# Fitting a minibinder to a mixed greasy and charged site on an actinomycete toxin

How do you cover exposed hydrophobic side chains without stranding the polar groups between them? That was the problem posed by this toxin from Actinomycetes. Its site mixed isoleucines and valines with charged residues and loop backbone, and burying polar groups usually costs energy unless they find new partners.

Target sequence, possibly one domain of the toxin: MNRGEVWRYEPIINRPGVSTRRLIISAAPINENPHLKVVLTLHVLDSDPGGLLAVELPPHGWASALHPEATVRSRLDECVGVADTETMDRVSVALRAAQDL

Starting 77-residue minibinder: SNNLSEEQLEAIFPLVDDPKVQKQYQKYVEEGKIPEFLSDEDILKKLEKLGQDPKKFKKLMKEAEKDPDKLMDFLAN

Co-folded model of the target and the binder:
Amino acid sequence: MNRGEVWRYEPIINRPGVSTRRLIISAAPINENPHLKVVLTLHVLDSDPGGLLAVELPPHGWASALHPEATVRSRLDECVGVADTETMDRVSVALRAAQDL
Amino acid sequence: SNNLSEEQLEAIFPLVDDPKVQKQYQKYVEEGKIPEFLSDEDILKKLEKLGQDPKKFKKLMKEAEKDPDKLMDFLAN
């Protein structure tokens, strides 16, 4: 599990409209630590929410810097893709903008 | 220290994966007792706060095994 990977996600409670994909944004010390039950992610949305804080992530959808989440590691089932360096640079810019960093 | 333990997660997942719990969740949403927009993070934060008291956490998990409404009432409040 690495920063920039797109994973299939099982919601804690299965319900309509909850996104089933997550983009890993946490650093290696978090991702590689088996004692941490969560990793940091962005929701990957099926529709373009619009604006500068959504990053296109084809073919998976749009990574939303407005939807950061501490995601339970064991509910991430399978890596389904990897974002390229240019995409992750745009994700990093969006995250900094959303958090005034 | 604010995260749920492995043991606590192992207690939660069988409950939330139970179709009876999922049906009662939908019923509470339809009745307006649980907001439609309650996120996984909101659910997790509530459970983590409860998990700071392991005795209360275990009590709720045991009650919810027998009666899904115990978990639903907790999420609704």

All structures and binding effects described here were predicted, and none was measured. A script chose the mutations, applying each step to the best design so far, the incumbent. Mutated residues always belong to the binder, and the toxin's residues are marked as the target's.

## 1. Asparagine 2 and glutamate 41 to phenylalanine

Asn2, in a loop, had no steady partner, while Glu41, in helix 3, only grazed target Pro68 and Glu69. Here's what the pair did to this binder: it raised predicted affinity greatly, and the variant became the incumbent.

Phe2 settled against target Val38 and Val72. Phe41 covered target Val38, Glu69 and Ala70, with a backbone hydrogen bond to that glutamate. Elsewhere, binder Gln22 engaged target Ile12 and Ile13, though a few other packing contacts were lost. The rings probably buried exposed strand surface, but neither could be credited alone.

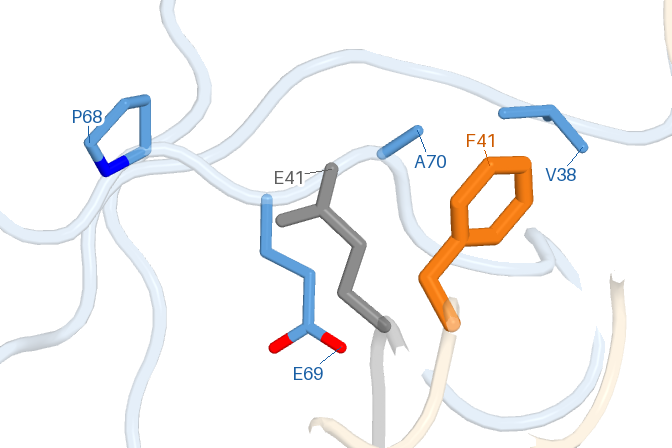
Glutamate 41 (gray) to phenylalanine (orange), with target Val38, Pro68, Glu69 and Ala70 in blue. Dashes in these pictures mark polar contacts in a single prediction; only those that persist from model to model count as bonds in the text.

## 2. Glutamate 6 to aspartate, phenylalanine 13 to isoleucine

In helix 1, Glu6 lay against target Lys37, and Phe13 against target Ile12 and Arg75. The predicted consequence was much weaker binding, so the incumbent stayed.

Asp6 formed a salt bridge with target Lys37. The new isoleucine kept target Arg75 but lost target Ile12, and binder Gln22 let go of the target loop. Losing the ring's reach was a plausible cause, although this step did not separate the mutations.

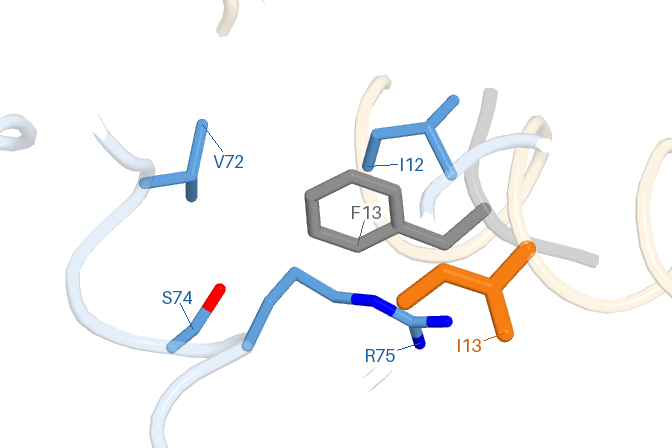
Phenylalanine 13 to isoleucine, with target Ile12, Val72, Ser74 and Arg75.

## 3. Leucine 44 to tryptophan

Leu44, in helix 3, nestled against target Ile12 and Val72. For this mutation, predicted binding was far lower, and it was dropped.

The variant could not be placed confidently on the target. Tryptophan is also hydrophobic, so the likely trouble was an indole too large for the space.

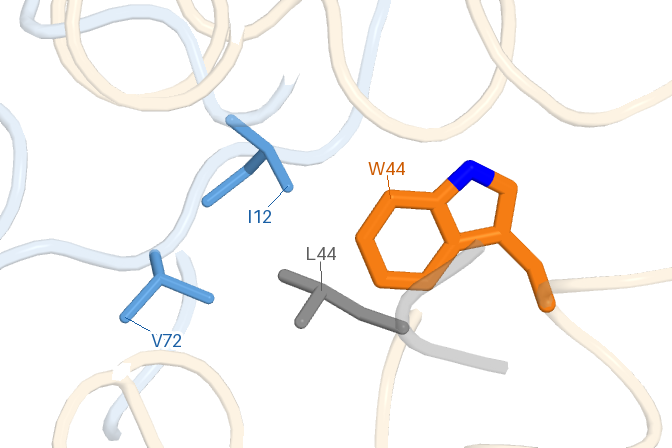
Leucine 44 to tryptophan, overlaid on the earlier pose, with target Ile12 and Val72.

## 4. Aspartate 40 to leucine, phenylalanine 41 to methionine

Asp40, in helix 3, hydrogen-bonded to target Tyr9 and the backbone of target Ile12 and Ile13, and formed a salt bridge with target Arg15. Phe41 covered target Val38, Glu69 and Ala70. In modelled binding, the advantage went heavily to the incumbent.

No reliable pose emerged. Leucine cannot replace a carboxylate's polar bonds, and methionine lacks a flat ring, so either loss could have been responsible.

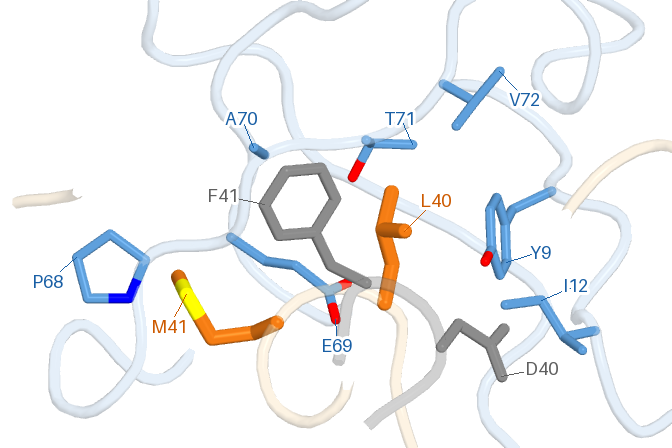
Aspartate 40 to leucine and phenylalanine 41 to methionine, with target residues including Tyr9, Ile12, Glu69 and Ala70.

## 5. Tyrosine 25 to alanine, serine 39 to lysine

Tyr25, in helix 2, rested on target Ile13, while loop residue Ser39 brushed target Arg15 and Glu69. Here's what these mutations did: they cut predicted affinity sharply, and neither was kept.

The binding mode became uncertain. Alanine may have uncovered the isoleucine, or lysine may have repelled the arginine.

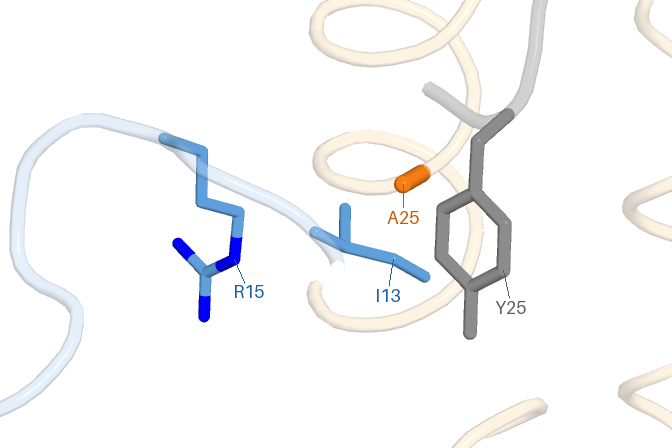
Tyrosine 25 to alanine, with target Ile13 and Arg15.

## 6. Aspartate 17 to tryptophan

Asp17, in helix 1, formed a salt bridge with target Arg75. The computed consequence was greatly weakened binding, leaving the incumbent in place.

Tryptophan removed a charge and added considerable bulk. Without a trustworthy pose, those two explanations could not be told apart.

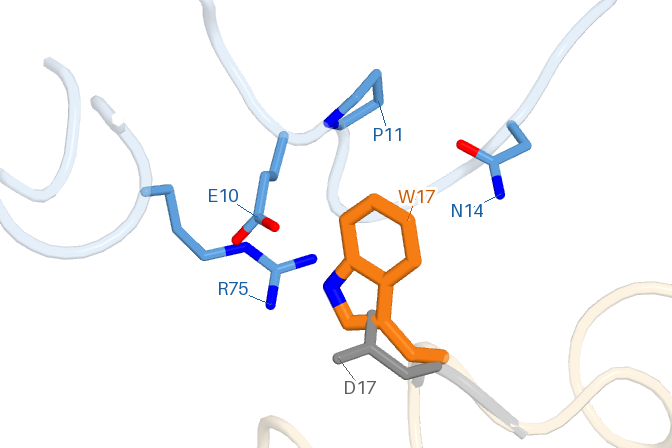
Aspartate 17 to tryptophan, overlaid on the earlier pose, with target Glu10, Pro11, Asn14 and Arg75.

## 7. Valine 16 to phenylalanine

Val16, in helix 1, touched target Ile12. For this mutation, predicted binding was higher, making the variant the incumbent.

Phe16 spanned target Ile12 and Ile13, while binder Gln22 stopped packing against the latter. The longer side chain probably covered this greasy pair more fully than valine could.

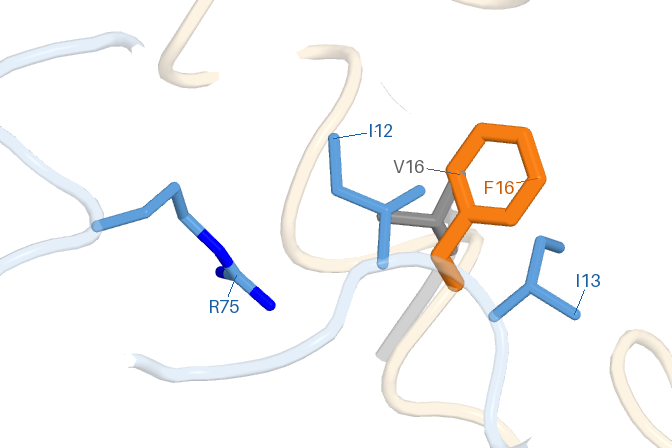
Valine 16 to phenylalanine, with target Ile12, Ile13 and Arg75.

## 8. Phenylalanine 13 to threonine, aspartate 40 to lysine

Phe13 leaned on target Ile12 and Arg75, and Asp40 linked target Tyr9, Arg15 and the loop backbone. Set against this variant, the incumbent held a large advantage in predicted binding.

No convincing complex was found. Lysine presumably put a positive charge beside target Arg15, while threonine offered less hydrophobic surface than the ring.

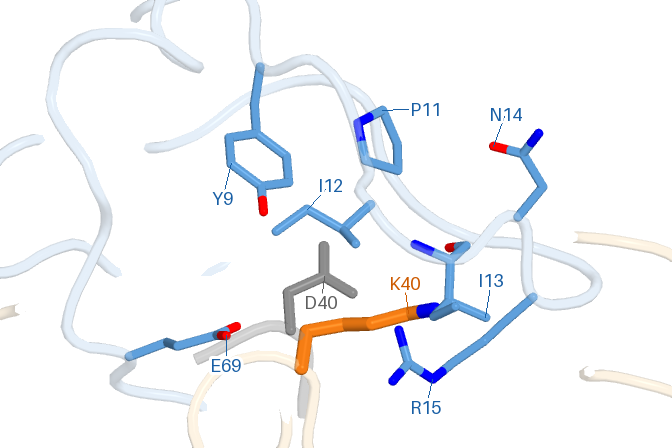
Aspartate 40 to lysine, overlaid on the earlier pose, with target residues including Tyr9, Ile12, Ile13 and Arg15.

## 9. Glutamine 22 to histidine, leucine 44 to arginine

Gln22, in helix 2, hydrogen-bonded to the backbone of target Ile12 and Asn14. Leu44 touched target Ile12 and Val72. What did the pair do? It lowered expected affinity steeply and was discarded.

The pose was unresolved. Arginine may have forced a charge into a greasy spot, and histidine may have failed to match the amide's bonding geometry.

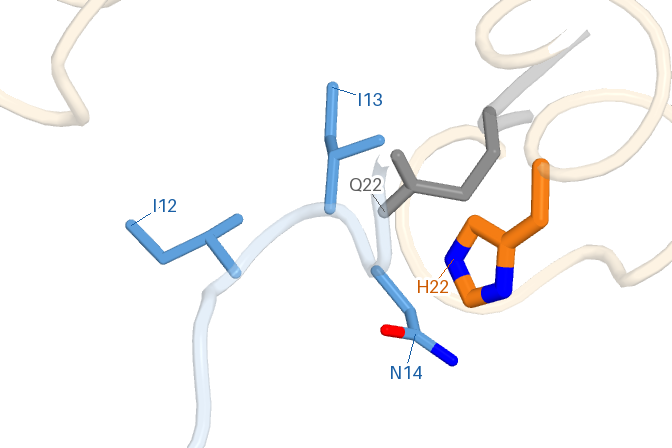
Glutamine 22 to histidine, with target Ile12, Ile13 and Asn14.

## 10. Phenylalanine 2 to isoleucine, leucine 4 to valine

In the N-terminal loop, Phe2 covered target Val38 and Val72, while Leu4 skimmed target Lys37. The modelled consequence was much weaker binding, and the incumbent stood.

Both replacements merely grazed target Lys37, and the binder's backbone hydrogen bonds to target Glu69 disappeared. Losing the ring from the two valines seemed the likeliest cause, though it was not tested alone.

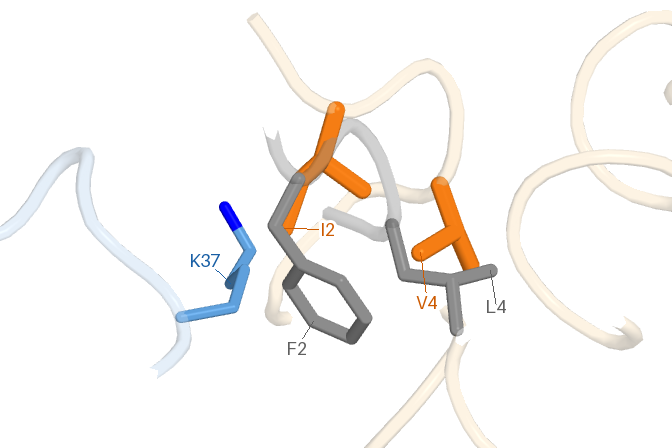
Phenylalanine 2 to isoleucine and leucine 4 to valine near target Lys37, with the old binder overlaid on the new pose.

## 11. Aspartate 40 and leucine 44 to methionine

Asp40 held its polar network around target Tyr9 and Arg15, one helical turn from Leu44 on target Ile12 and Val72. For the double mutation, computed binding was far lower, so it was set aside.

There was no dependable pose. Methionine is a fairly mild substitute for leucine, so suspicion fell mainly on the missing carboxylate.

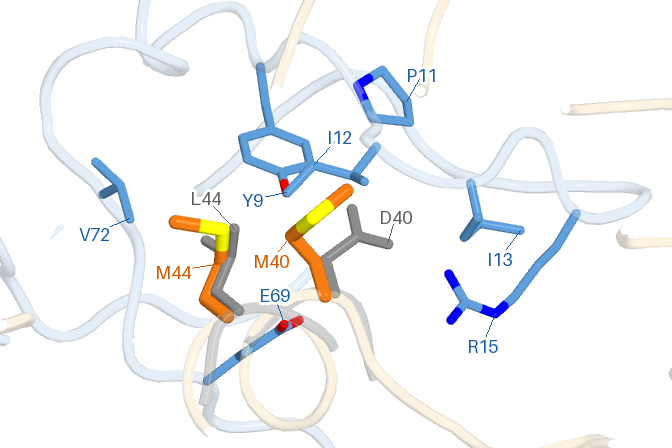
Aspartate 40 and leucine 44 to methionine, overlaid on the earlier pose, with target residues including Tyr9, Ile12, Arg15 and Val72.

## 12. Glutamate 6 to aspartate, aspartate 40 to leucine

Glu6 rested against target Lys37, and Asp40 bonded to target Tyr9, Arg15 and the backbone between them. The predicted binding comparison favored the incumbent by a wide margin.

This variant also lacked a credible placement, like every other that replaced Asp40. That pattern implicated the aspartate, although a second mutation had always accompanied its loss.

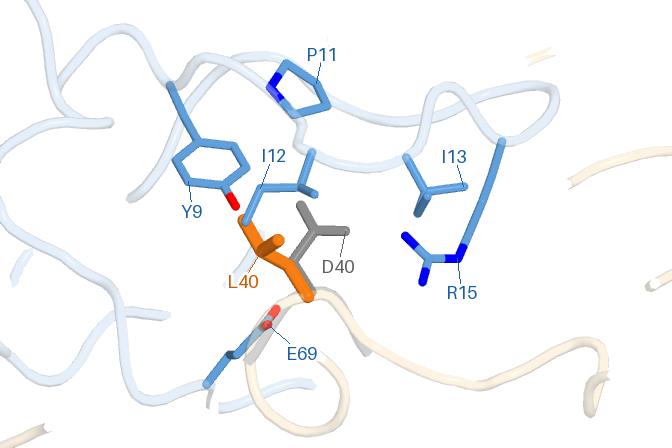
Aspartate 40 to leucine, overlaid on the earlier pose, with target residues including Tyr9, Ile12, Ile13 and Arg15.

## 13. Glutamate 30 to lysine, leucine 38 to phenylalanine

Glu30, in helix 2, made no lasting target contact. Loop residue Leu38 hydrogen-bonded through its backbone to target Arg15. Here's what the combination did: it lowered modelled affinity greatly and was not carried forward.

The binder shifted, neither new residue held a steady contact, and binder Asp17 lost its salt bridge to target Arg75. The contacts did not reveal which mutation caused the shift.

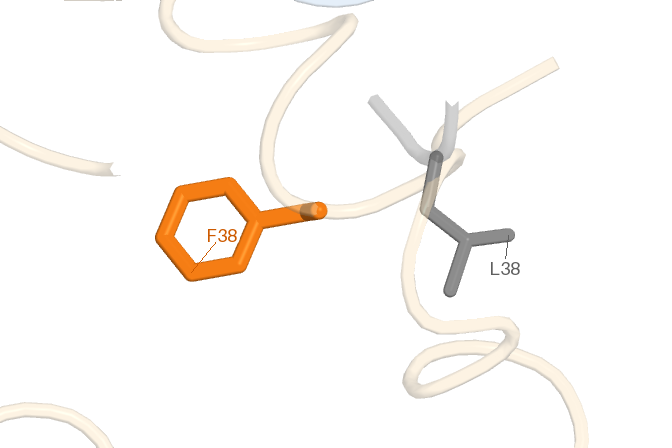
Leucine 38 to phenylalanine, with the old binder overlaid on the new pose and no target residue close enough to draw.

## 14. Glutamate 6 to aspartate, leucine 38 to phenylalanine

Glu6 lay along target Lys37, and the Leu38 backbone bonded to target Arg15. The predicted consequence was strengthened binding, and this variant became the incumbent.

Asp6 formed a salt bridge with target Lys37, and Phe38 kept the backbone bond. Binder Gln22 regained target Ile13, while binder Asp17 lost its salt bridge. The new charge pair may have helped, but neither mutation was isolated. Both had appeared in much poorer variants, suggesting that their earlier companions had done the damage.

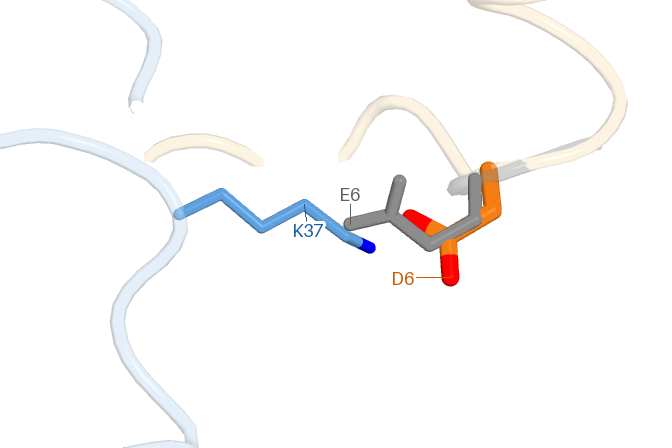
Glutamate 6 to aspartate, with target Lys37.

## 15. Glutamine 26 to methionine

Gln26, in helix 2, hydrogen-bonded to the backbone of target Asn14. For this mutation, expected binding was far lower, and the incumbent remained.

No pose could be trusted. Methionine is similar in size but has no amide, which pointed to the lost hydrogen bond.

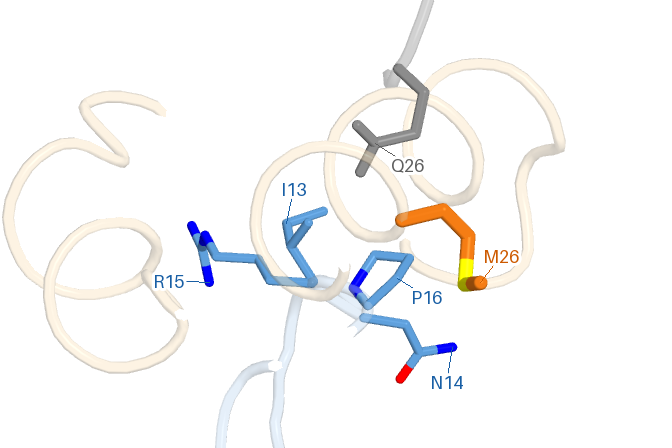
Glutamine 26 to methionine, overlaid on the earlier pose, with target Ile13, Asn14, Arg15 and Pro16.

## 16. Glutamine 26 to glutamate, phenylalanine 41 to glutamine

Gln26 held the backbone of target Asn14, while Phe41 lay over target Val38, Glu69 and Ala70. In predicted binding, the incumbent kept a large advantage.

The variant found no well-defined position. Charged glutamate cannot donate a side-chain hydrogen bond as glutamine does, and Gln41 gave up the aromatic surface, so both may have contributed.

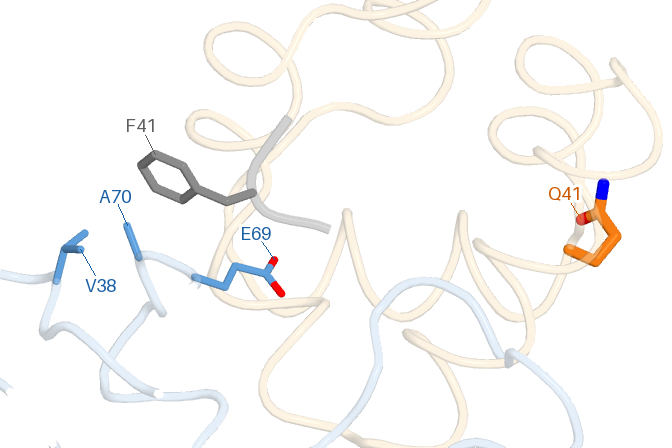
Phenylalanine 41 to glutamine, overlaid on the earlier pose, with target Val38, Glu69 and Ala70.

## What the predictions favored

The best design came from step 14, carrying Phe2, Asp6, Phe16, Phe38 and Phe41. Its interface was modelled confidently, and its predicted binding ranked far above the start's.

Final sequence: SFNLSDEQLEAIFPLFDDPKVQKQYQKYVEEGKIPEFFSDFDILKKLEKLGQDPKKFKKLMKEAEKDPDKLMDFLAN

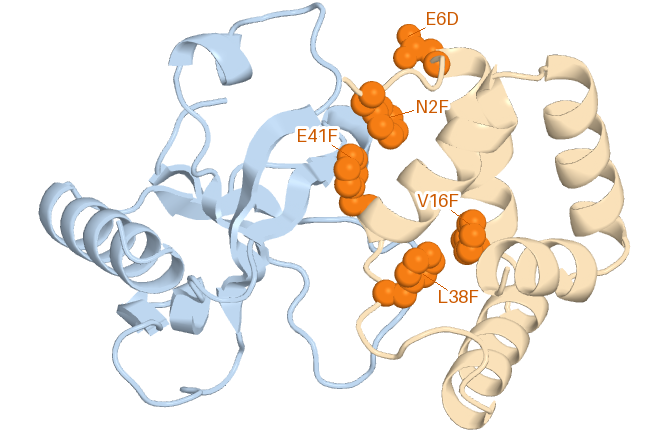
The final complex, with the target pale blue, the binder pale orange and side chains that differ from the start as orange spheres.

The predictions favored precise polar partners for the target loop. Binder Asp40 supplied a short carboxylate for target Tyr9, Arg15 and the nearby backbone, while binder Gln22 and Gln26 offered amides to that backbone. An acid at binder position 6 suited target Lys37. The salt bridge to target Arg75 appeared dispensable, so tryptophan's bulk may have been the trouble at position 17.

Around those bonds, they favored fitted hydrophobic cover. Binder Phe2 and Phe41 lay over the strands around target Val38, while binder Phe13, Phe16, Tyr25, Ile43 and Leu44 enclosed target Ile12 and Ile13. They disfavored variants that replaced Asp40 or the glutamine amides, shrank the contacting aromatics, or put bulk or charge at position 44, though much of that evidence came from paired mutations.